Interviewer: We have a nanobody and its target, ribosomal RNA small subunit methyltransferase E from Liberibacter.

Target sequence: MKIHSHLKRLFVDFPLCIKTQGKASGDQYHYLAHVLRMKEGDNILLFNGKDGEWLSKISYVGKSIRFKVEYQSRSQTKQSDVQYIFSPIKTNRLDYMIQKSVEMGMGAIRPVITRYTQNTHYNMDRVRTYTISAAEQCDILTLPFIYPPTTLEFLLKNWDHNCQIVFADETCGSENSLEKLHAIAHIPNVAILIGPEGGYHSEEKETLHSLPFVTPLSLGPRILRSDTAAVAAMALVQAICGDWY

Starting nanobody: QVQLVESGGGLVQAGDSLRLSCAASGRTFEDEFMGWFRQALGKEREFVAVILLDGFFTYYTDSVKGRFTISRDNAKNTVYLQMNSLKPEDTAVYYCARAVNPARVKLDGDAGFDYWGQGTQVTVSS

The predicted pose of the binder on its target:
């Protein structure tokens, strides 16, 4: 439990060190002044993904808010090597999935276009906003990197074979899933592939099963919705291959 | 072997428009990223715009959003950057770039872009 667990946390784009004075953006001013209703001299925790977490004080200066950065409350954490690969989905479930990927410590977020998702719009700025919001709420110091989209086929064709892809596949037998993960735990980079709600085209599944860097996993004996499957896969990968040790 | 040749640069006044072209020799694929970067005197090269899949995905650095438009003509194997409402701070050498491995493209710099043109100078006077 950190000493300032009751304080609000805010992501900022400026460097953080002792006695830095930074300025809130217009959107941040609205949030701090009108949504959170913070007052002159109130404490807040600032982080920027690079310099750790810093206790700071709010000052109202004219029609703006400035921050007086005082001391580092936590050192910067390293970015995780676990990546989340997903097909874009409808907005409200996308918000949830991005939030959970941040909470579960994903180091990267990779949207892919599949045959069944070619017409699904992807808004990279919106995904970035969701990762920032989740990091502010969930005690996260290191934001996942957000990649632009590419097709699943092209991603796989050009994938770094030193990175294993854990592919959640309901047609796998559920036995040996932990054994499969233990077998790849020595590999430094792992990605988790969660399919769209409608699944993959059969040719896409055949390709995934044929690739030596893809490890299909079953997530138990029941069919999991894609959002549940993602969290379950993230937990297993973090427990066996990641930072839950 | 792919070579990228930019054209269309020049000296213009603030508020003017200019269209840059990038002709690629050799074969390119729609699902590779093609993009524009720029480097002002004394500064690091910065991302400007990128295009994928005939414009299914385009992305722009904040300072050019609403003013610049990237487009692609696959029949001519050419990528364009339409620059409207030019400002003196747009003065730079503009580079066309190609990323053959989308897994490495990050858009926070030039990571993942493997092939580069020689650049074309754009100068915007006040």
């Amino acid at each position: 439990m950190k000493i300032h667990s009751h304080l609000k946390r805010l992501f900022v784009d400026f460097p953080l060190c002792i006695k830095t004075q930074g300025k809130a953006s217009g959107d941040q001013y609205h949030y701090l002044a009108h949504v959170l209703r913070m007052k002159e001299g109130d404490n807040i925790l600032l982080f920027n993904g690079k310099d750790g977490e810093w206790l700071s004080k709010i000052s109202y200066v004219g029609k703006s808010i400035r921050f007086k950065v005082e001391y580092q409350s936590r050192s910067q954490t390293k970015q995780s090597d676990v990546q989340y690969i997903f097909s874009p989905i409808k907005t409200n479930r996308l918000d949830y999935m991005i939030q959970k990927s941040v909470e579960m410590g994903m180091g990267a977020i990779r949207p892919v276009i599949t045959r069944y998702t070619q017409n699904t719009h992807y808004n990279m700025d919106r995904v970035r906003t969701y990762t920032i919001s989740a990091a502010e709420q969930c005690d996260i110091l290191t934001l996942p990197f957000i990649y632009p989209p590419t097709t699943l086929e092209f991603l796989l064709k050009n994938w770094d074979h030193n990175c294993q892809i854990v592919f959640a596949d309901e047609t796998c037998g559920s036995e040996n899933s932990l054994e499969k993960l233990h077998a790849i735990a020595h590999i430094p980079n792992v990605a988790i592939l969660i399919g769209p709600e409608g699944g993959y085209h059969s040719e896409e599944k055949e390709t995934l099963h044929s690739l030596p860097f893809v490890t299909p996993l079953s997530l138990g004996p029941r069919i999991l919705r894609s959002d549940t499957a993602a969290v379950a896969a993230m937990a297993l990968v973090q427990a066996i291959c990641g930072d839950w040790y | 072997q792919v070579q990228l040749v930019e054209s269309g640069g020049g000296l213009v006044q603030a508020g003017d428009s200019l269209r840059l072209s990038c002709a690629a020799s050799g074969r390119t694929f729609e699902d590779e990223f093609m993009g524009w970067f720029r480097q002002a005197l004394g500064k690091e090269r910065e991302f400007v715009a990128v295009i994928l899949l005939d414009g299914f995905f385009t992305y722009y650095t904040d300072s050019v959003k609403g003013r610049f438009t990237i487009s692609r003509d696959n029949a001519k194997n050419t990528v364009y950057l339409q620059m409207n409402s030019l400002k003196p701070e747009d003065t730079a050498v503009y580079y066309c770039a190609r990323a053959v491995n989308p897994a490495r493209v990050k858009l926070d710099g030039d990571a993942g872009f493997d092939y580069w043109g020689q650049g074309t100078q754009v100068t915007v006077s006040s």

Numbering is sequential along each chain, with no antibody scheme. How does the starting design sit?

Designer: Its CDR loops cover a largely hydrophobic patch. CDR1 meets target F154 and P148, CDR2 reaches target M124, P148 and P149, and CDR3 lies along the target loop around F145 and Y147. The binder's Y59 and K65 make polar contacts with target D125. Every structure and outcome here is computed, not measured.

Interviewer: How does Y59→R, in CDR2, compare with the start?

Designer: It probably underperforms by a wide margin. Tyrosine rests against target M124 and D125 and hydrogen-bonds to D125, while the mutant has no reliable pose. Arginine might seem suited to an aspartate, but the site may need the aromatic ring. We keep tyrosine.

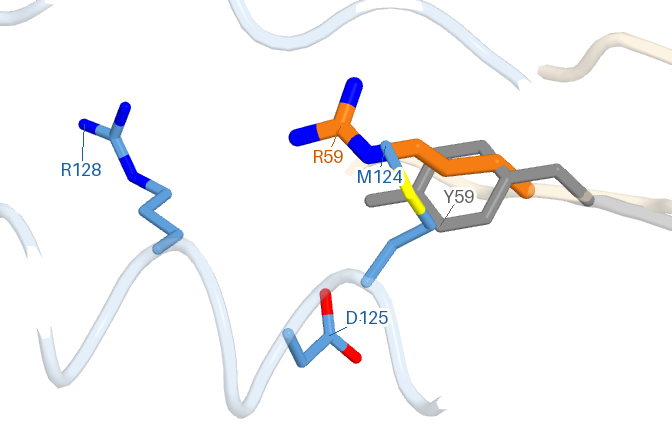
Y59→R near target M124, D125 and R128, with the old side chain gray, the new one orange and target residues blue. Each close-up shows one of several predicted models, with close polar atoms joined by dashes; the description keeps to bonds found in a majority of the models.

Interviewer: Is binding worse or better with A103→L in CDR3?

Designer: Better, by prediction. The backbone hydrogen bond to target R110 stays, and leucine adds contacts with target F154, L155, N158 and W159 as the pose shifts. It likely fills a hydrophobic hollow that alanine cannot reach. This becomes the working design.

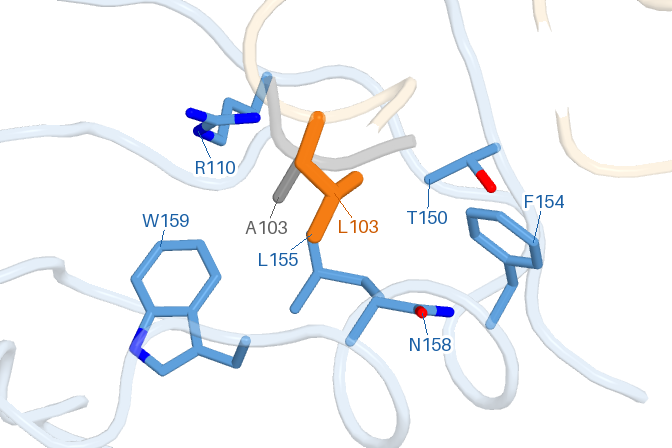
A103→L among target R110, F154, L155, N158 and W159.

Interviewer: Is binding impaired by D31→L, F57→V, R104→Y and K106→M together?

Designer: Yes, severely, in the prediction. D31 meets target F154, F57 covers target M124, P148 and P149, R104 grazes target Y147, and K106 lies against target F145 and Y147. The mutant cannot be placed with confidence, and no single mutation can be blamed. We drop all four.

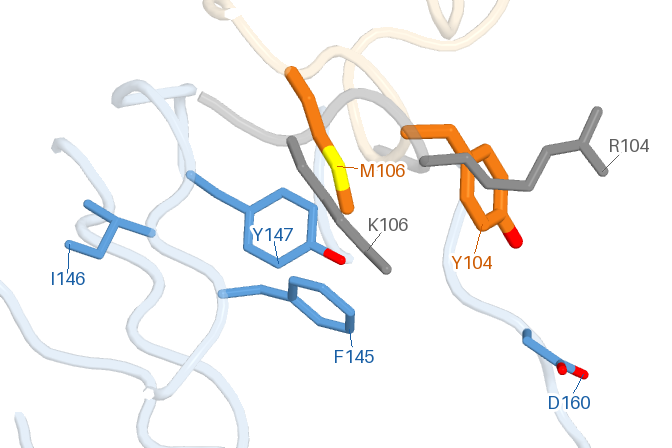
K106→M and R104→Y near target F145, I146, Y147 and D160.

Interviewer: Do F57→Y, L103→A, K106→P and A111→D weaken or strengthen binding?

Designer: They are predicted to weaken it greatly, so none is kept. Alanine gives up leucine's hydrophobic contacts, making it a plausible but unproven culprit. Y57 leaves target M124 and P148 and hydrogen-bonds to the backbone of target T120. P106 retains lysine's partners, and position 111 makes no steady contact either way.

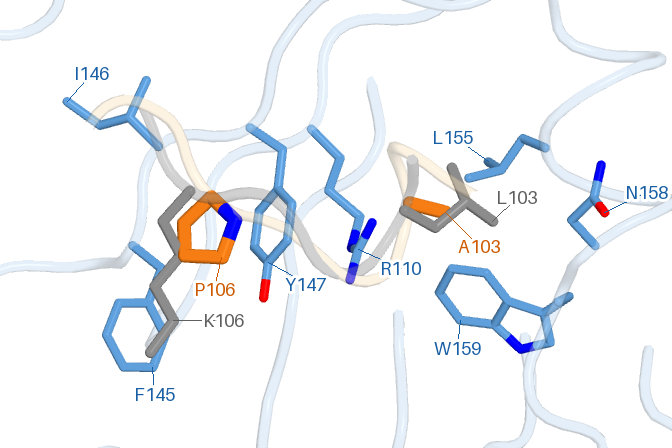
L103→A and K106→P near target R110, F145, Y147, L155 and W159.

Interviewer: How does F57→Y alone compare with the working design?

Designer: It probably matches it. The ring still covers target P148 and P149, though it loses M124, and the hydroxyl finds no partner. Either aromatic seems acceptable, and phenylalanine stays.

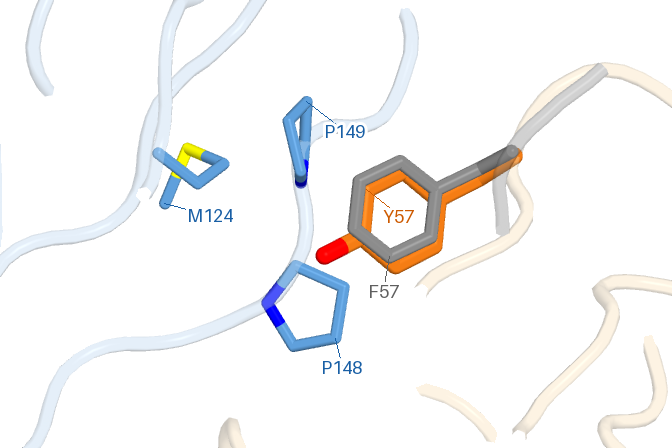
F57→Y beside target M124, P148 and P149.

Interviewer: Is binding worse or better with F57→Y, Y59→N, L103→H and L107→Q?

Designer: Far worse, as modelled, with no dependable pose, so we discard the set. It removes Y59's ring and puts polar groups where L103 meets its hollow and L107 meets target M124 and I146. Lost hydrophobic contact could explain it, though the effects can't be separated.

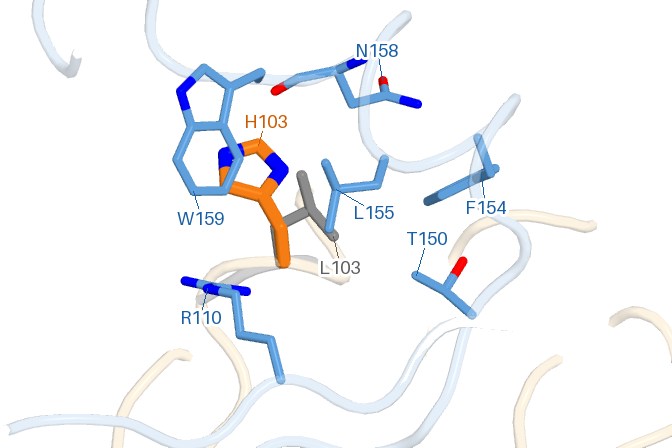
L103→H, overlaid on the earlier pose, near target R110, F154, L155 and W159.

Interviewer: Is binding impaired by Y59→I?

Designer: Yes, it's predicted to suffer badly. Again no trustworthy pose replaces tyrosine's contacts with target M124 and D125. Hydrophobicity alone seems insufficient, and the flat ring's shape and reach may matter. Tyrosine stays.

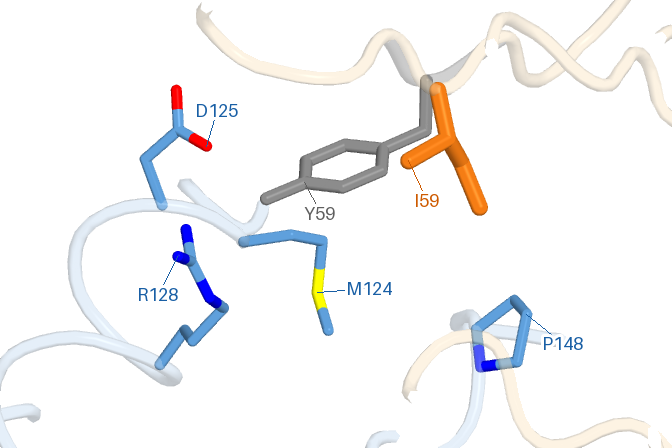
Y59→I, overlaid on the earlier pose, near target M124, D125, R128 and P148.

Interviewer: Does L52→T, in CDR2, weaken or strengthen binding?

Designer: It strengthens predicted binding and joins the working design. Neither residue steadily touches the target, so direct contacts don't explain it. The effect may be indirect: binder F56 gains target P149 and F57 gains target Y122, although L107 loses target I146.

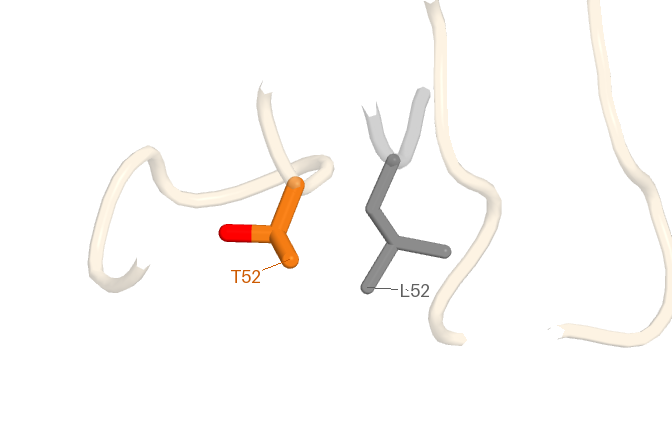
L52→T, with no target residue close enough to draw.

Interviewer: How do L53→G, G55→V, D108→G and A111→Y compare with the working design?

Designer: Together they probably outperform it, and all carry forward. V55 now brushes target I113, P149 and T151, position 108 loses a faint contact with target F145, and 53 and 111 have no steady contact before or after. The pose shifts, bringing binder F33 against target F154 and T52 against target P148. The credit belongs to the group.

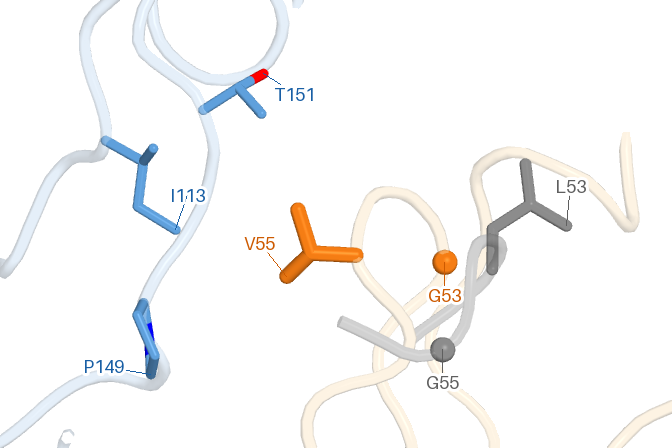
G55→V and L53→G near target I113, P149 and T151, with the old binder overlaid on the new pose.

Interviewer: Is binding worse or better with D54→T in CDR2?

Designer: Worse, by prediction, so aspartate stays. It rests against target T150 and F154 and hydrogen-bonds to the backbone of target T151. Threonine loses that bond and only skims T151 and F154. Perhaps its branching close to the backbone fits poorly here.

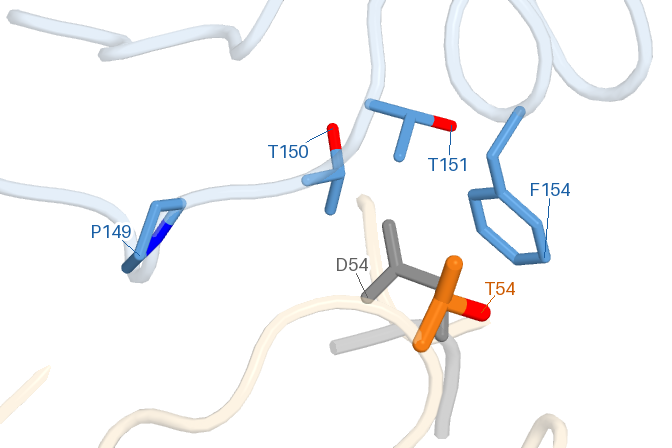
D54→T beside target P149, T150, T151 and F154.

Interviewer: Is binding impaired by F33→A, F56→D, K106→P and G109→T?

Designer: Not at all; it's predicted to improve, and we keep all four. Position 33 gives up target P148 and F154, while 56 and 109 make no steady contact either way. P106 keeps target F145 and Y147, and proline might stiffen CDR3. Binder D54 gains another hydrogen bond to target T151, while Y59 loses its bond to target D125. The cause isn't isolated.

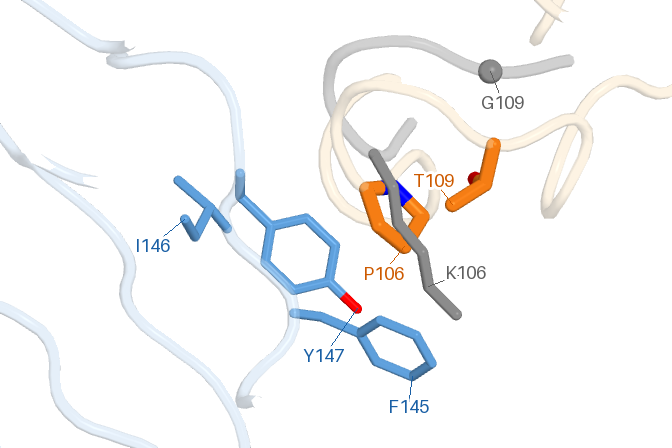
K106→P and G109→T near target F145, I146 and Y147.

Interviewer: Does D54→Y weaken or strengthen binding?

Designer: Neither; predicted binding is steady. Tyrosine loses the hydrogen bonds to target T151 but still lies against T151 and F154, so its ring may compensate. We keep aspartate.

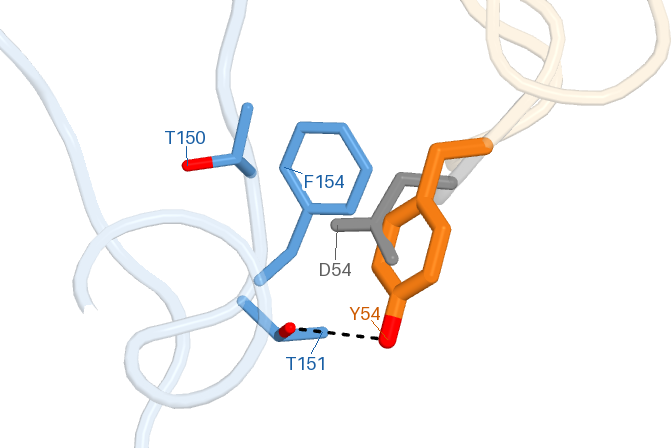
D54→Y beside target T150, T151 and F154.

Interviewer: How does L103→M compare with the working design?

Designer: It probably performs about the same. Methionine keeps the backbone bond to target R110 and contacts with target F154, L155 and N158, trading W159 for T150. Another sizeable hydrophobic side chain evidently fits, but leucine stays.

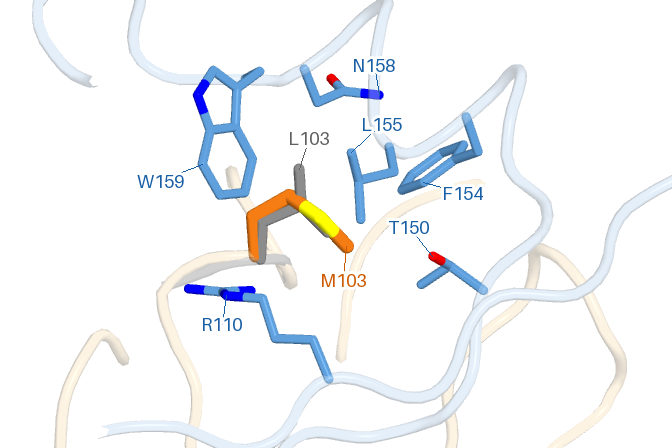
L103→M among target R110, T150, F154, L155, N158 and W159.

Interviewer: Is binding worse or better with D54→S, P106→A, L107→F and Y111→F?

Designer: Neither, as modelled, so none is adopted. S54 keeps a hydrogen bond to the backbone of target T151. A106 still meets target F145 and Y147, and F111, like the tyrosine by now, meets F145. F107 touches target R128 in place of Y147 and P148, but retains M124 and the backbone bond to I146. Similar contacts may explain the similar result.

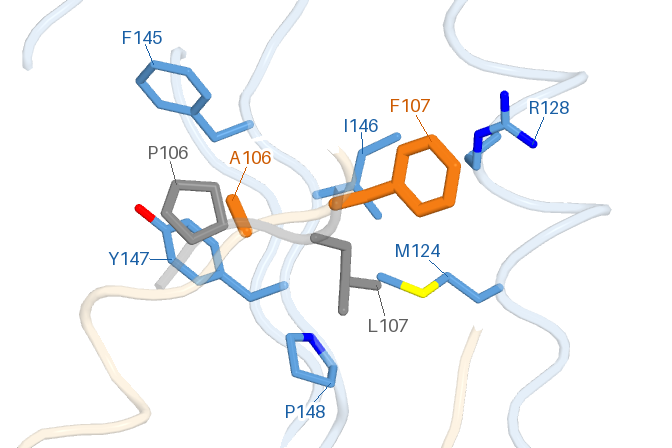
L107→F and P106→A near target M124, R128, F145, I146, Y147 and P148.

Interviewer: Is binding impaired by D54→Q?

Designer: No, it's predicted to be preserved. Glutamine keeps a hydrogen bond to target T151, though not the one to its backbone, and lies against target T150 and F154. The negative charge seems dispensable. The working design is unchanged.

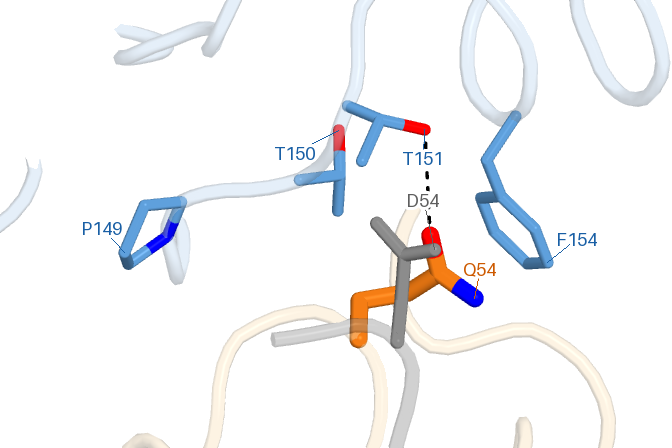
D54→Q beside target P149, T150, T151 and F154.

Interviewer: Which design comes out best overall?

Designer: The one combining A103→L, L52→T and the sets containing G55→V and F33→A. It is predicted to bind far better than the start, with a confidently modelled interface.

Its sequence: QVQLVESGGGLVQAGDSLRLSCAASGRTFEDEAMGWFRQALGKEREFVAVITGDVDFTYYTDSVKGRFTISRDNAKNTVYLQMNSLKPEDTAVYYCARAVNPLRVPLGTDYGFDYWGQGTQVTVSS

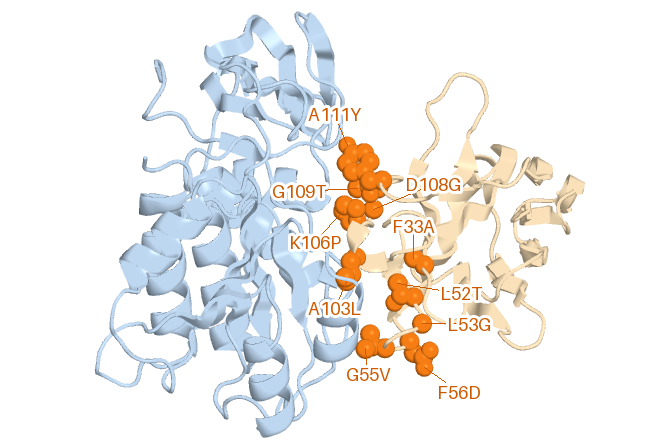
The final complex, target pale blue and binder pale orange, with side chains that differ from the start as orange spheres.

Interviewer: What does this target want from a binder?

Designer: The predictions favor leucine or methionine at binder position 103, against target F154, L155 and N158, with its backbone bonded to target R110. They favor tyrosine at 59 beside target M124, and an aromatic at 57 over target P148 and P149. In CDR3, the favored design has nonpolar residues at 106, 107 and 111 along the target's F145 to P148 stretch. Position 54, by target T151, accepts aspartate, glutamine or tyrosine, and threonine helps at 52, perhaps indirectly.

They argue against arginine or isoleucine at 59 and alanine at 103. Threonine at 54 also fares worse, though on an earlier design. Polar residues at 103 and 107 are suspect, but that evidence comes only from a combined mutant.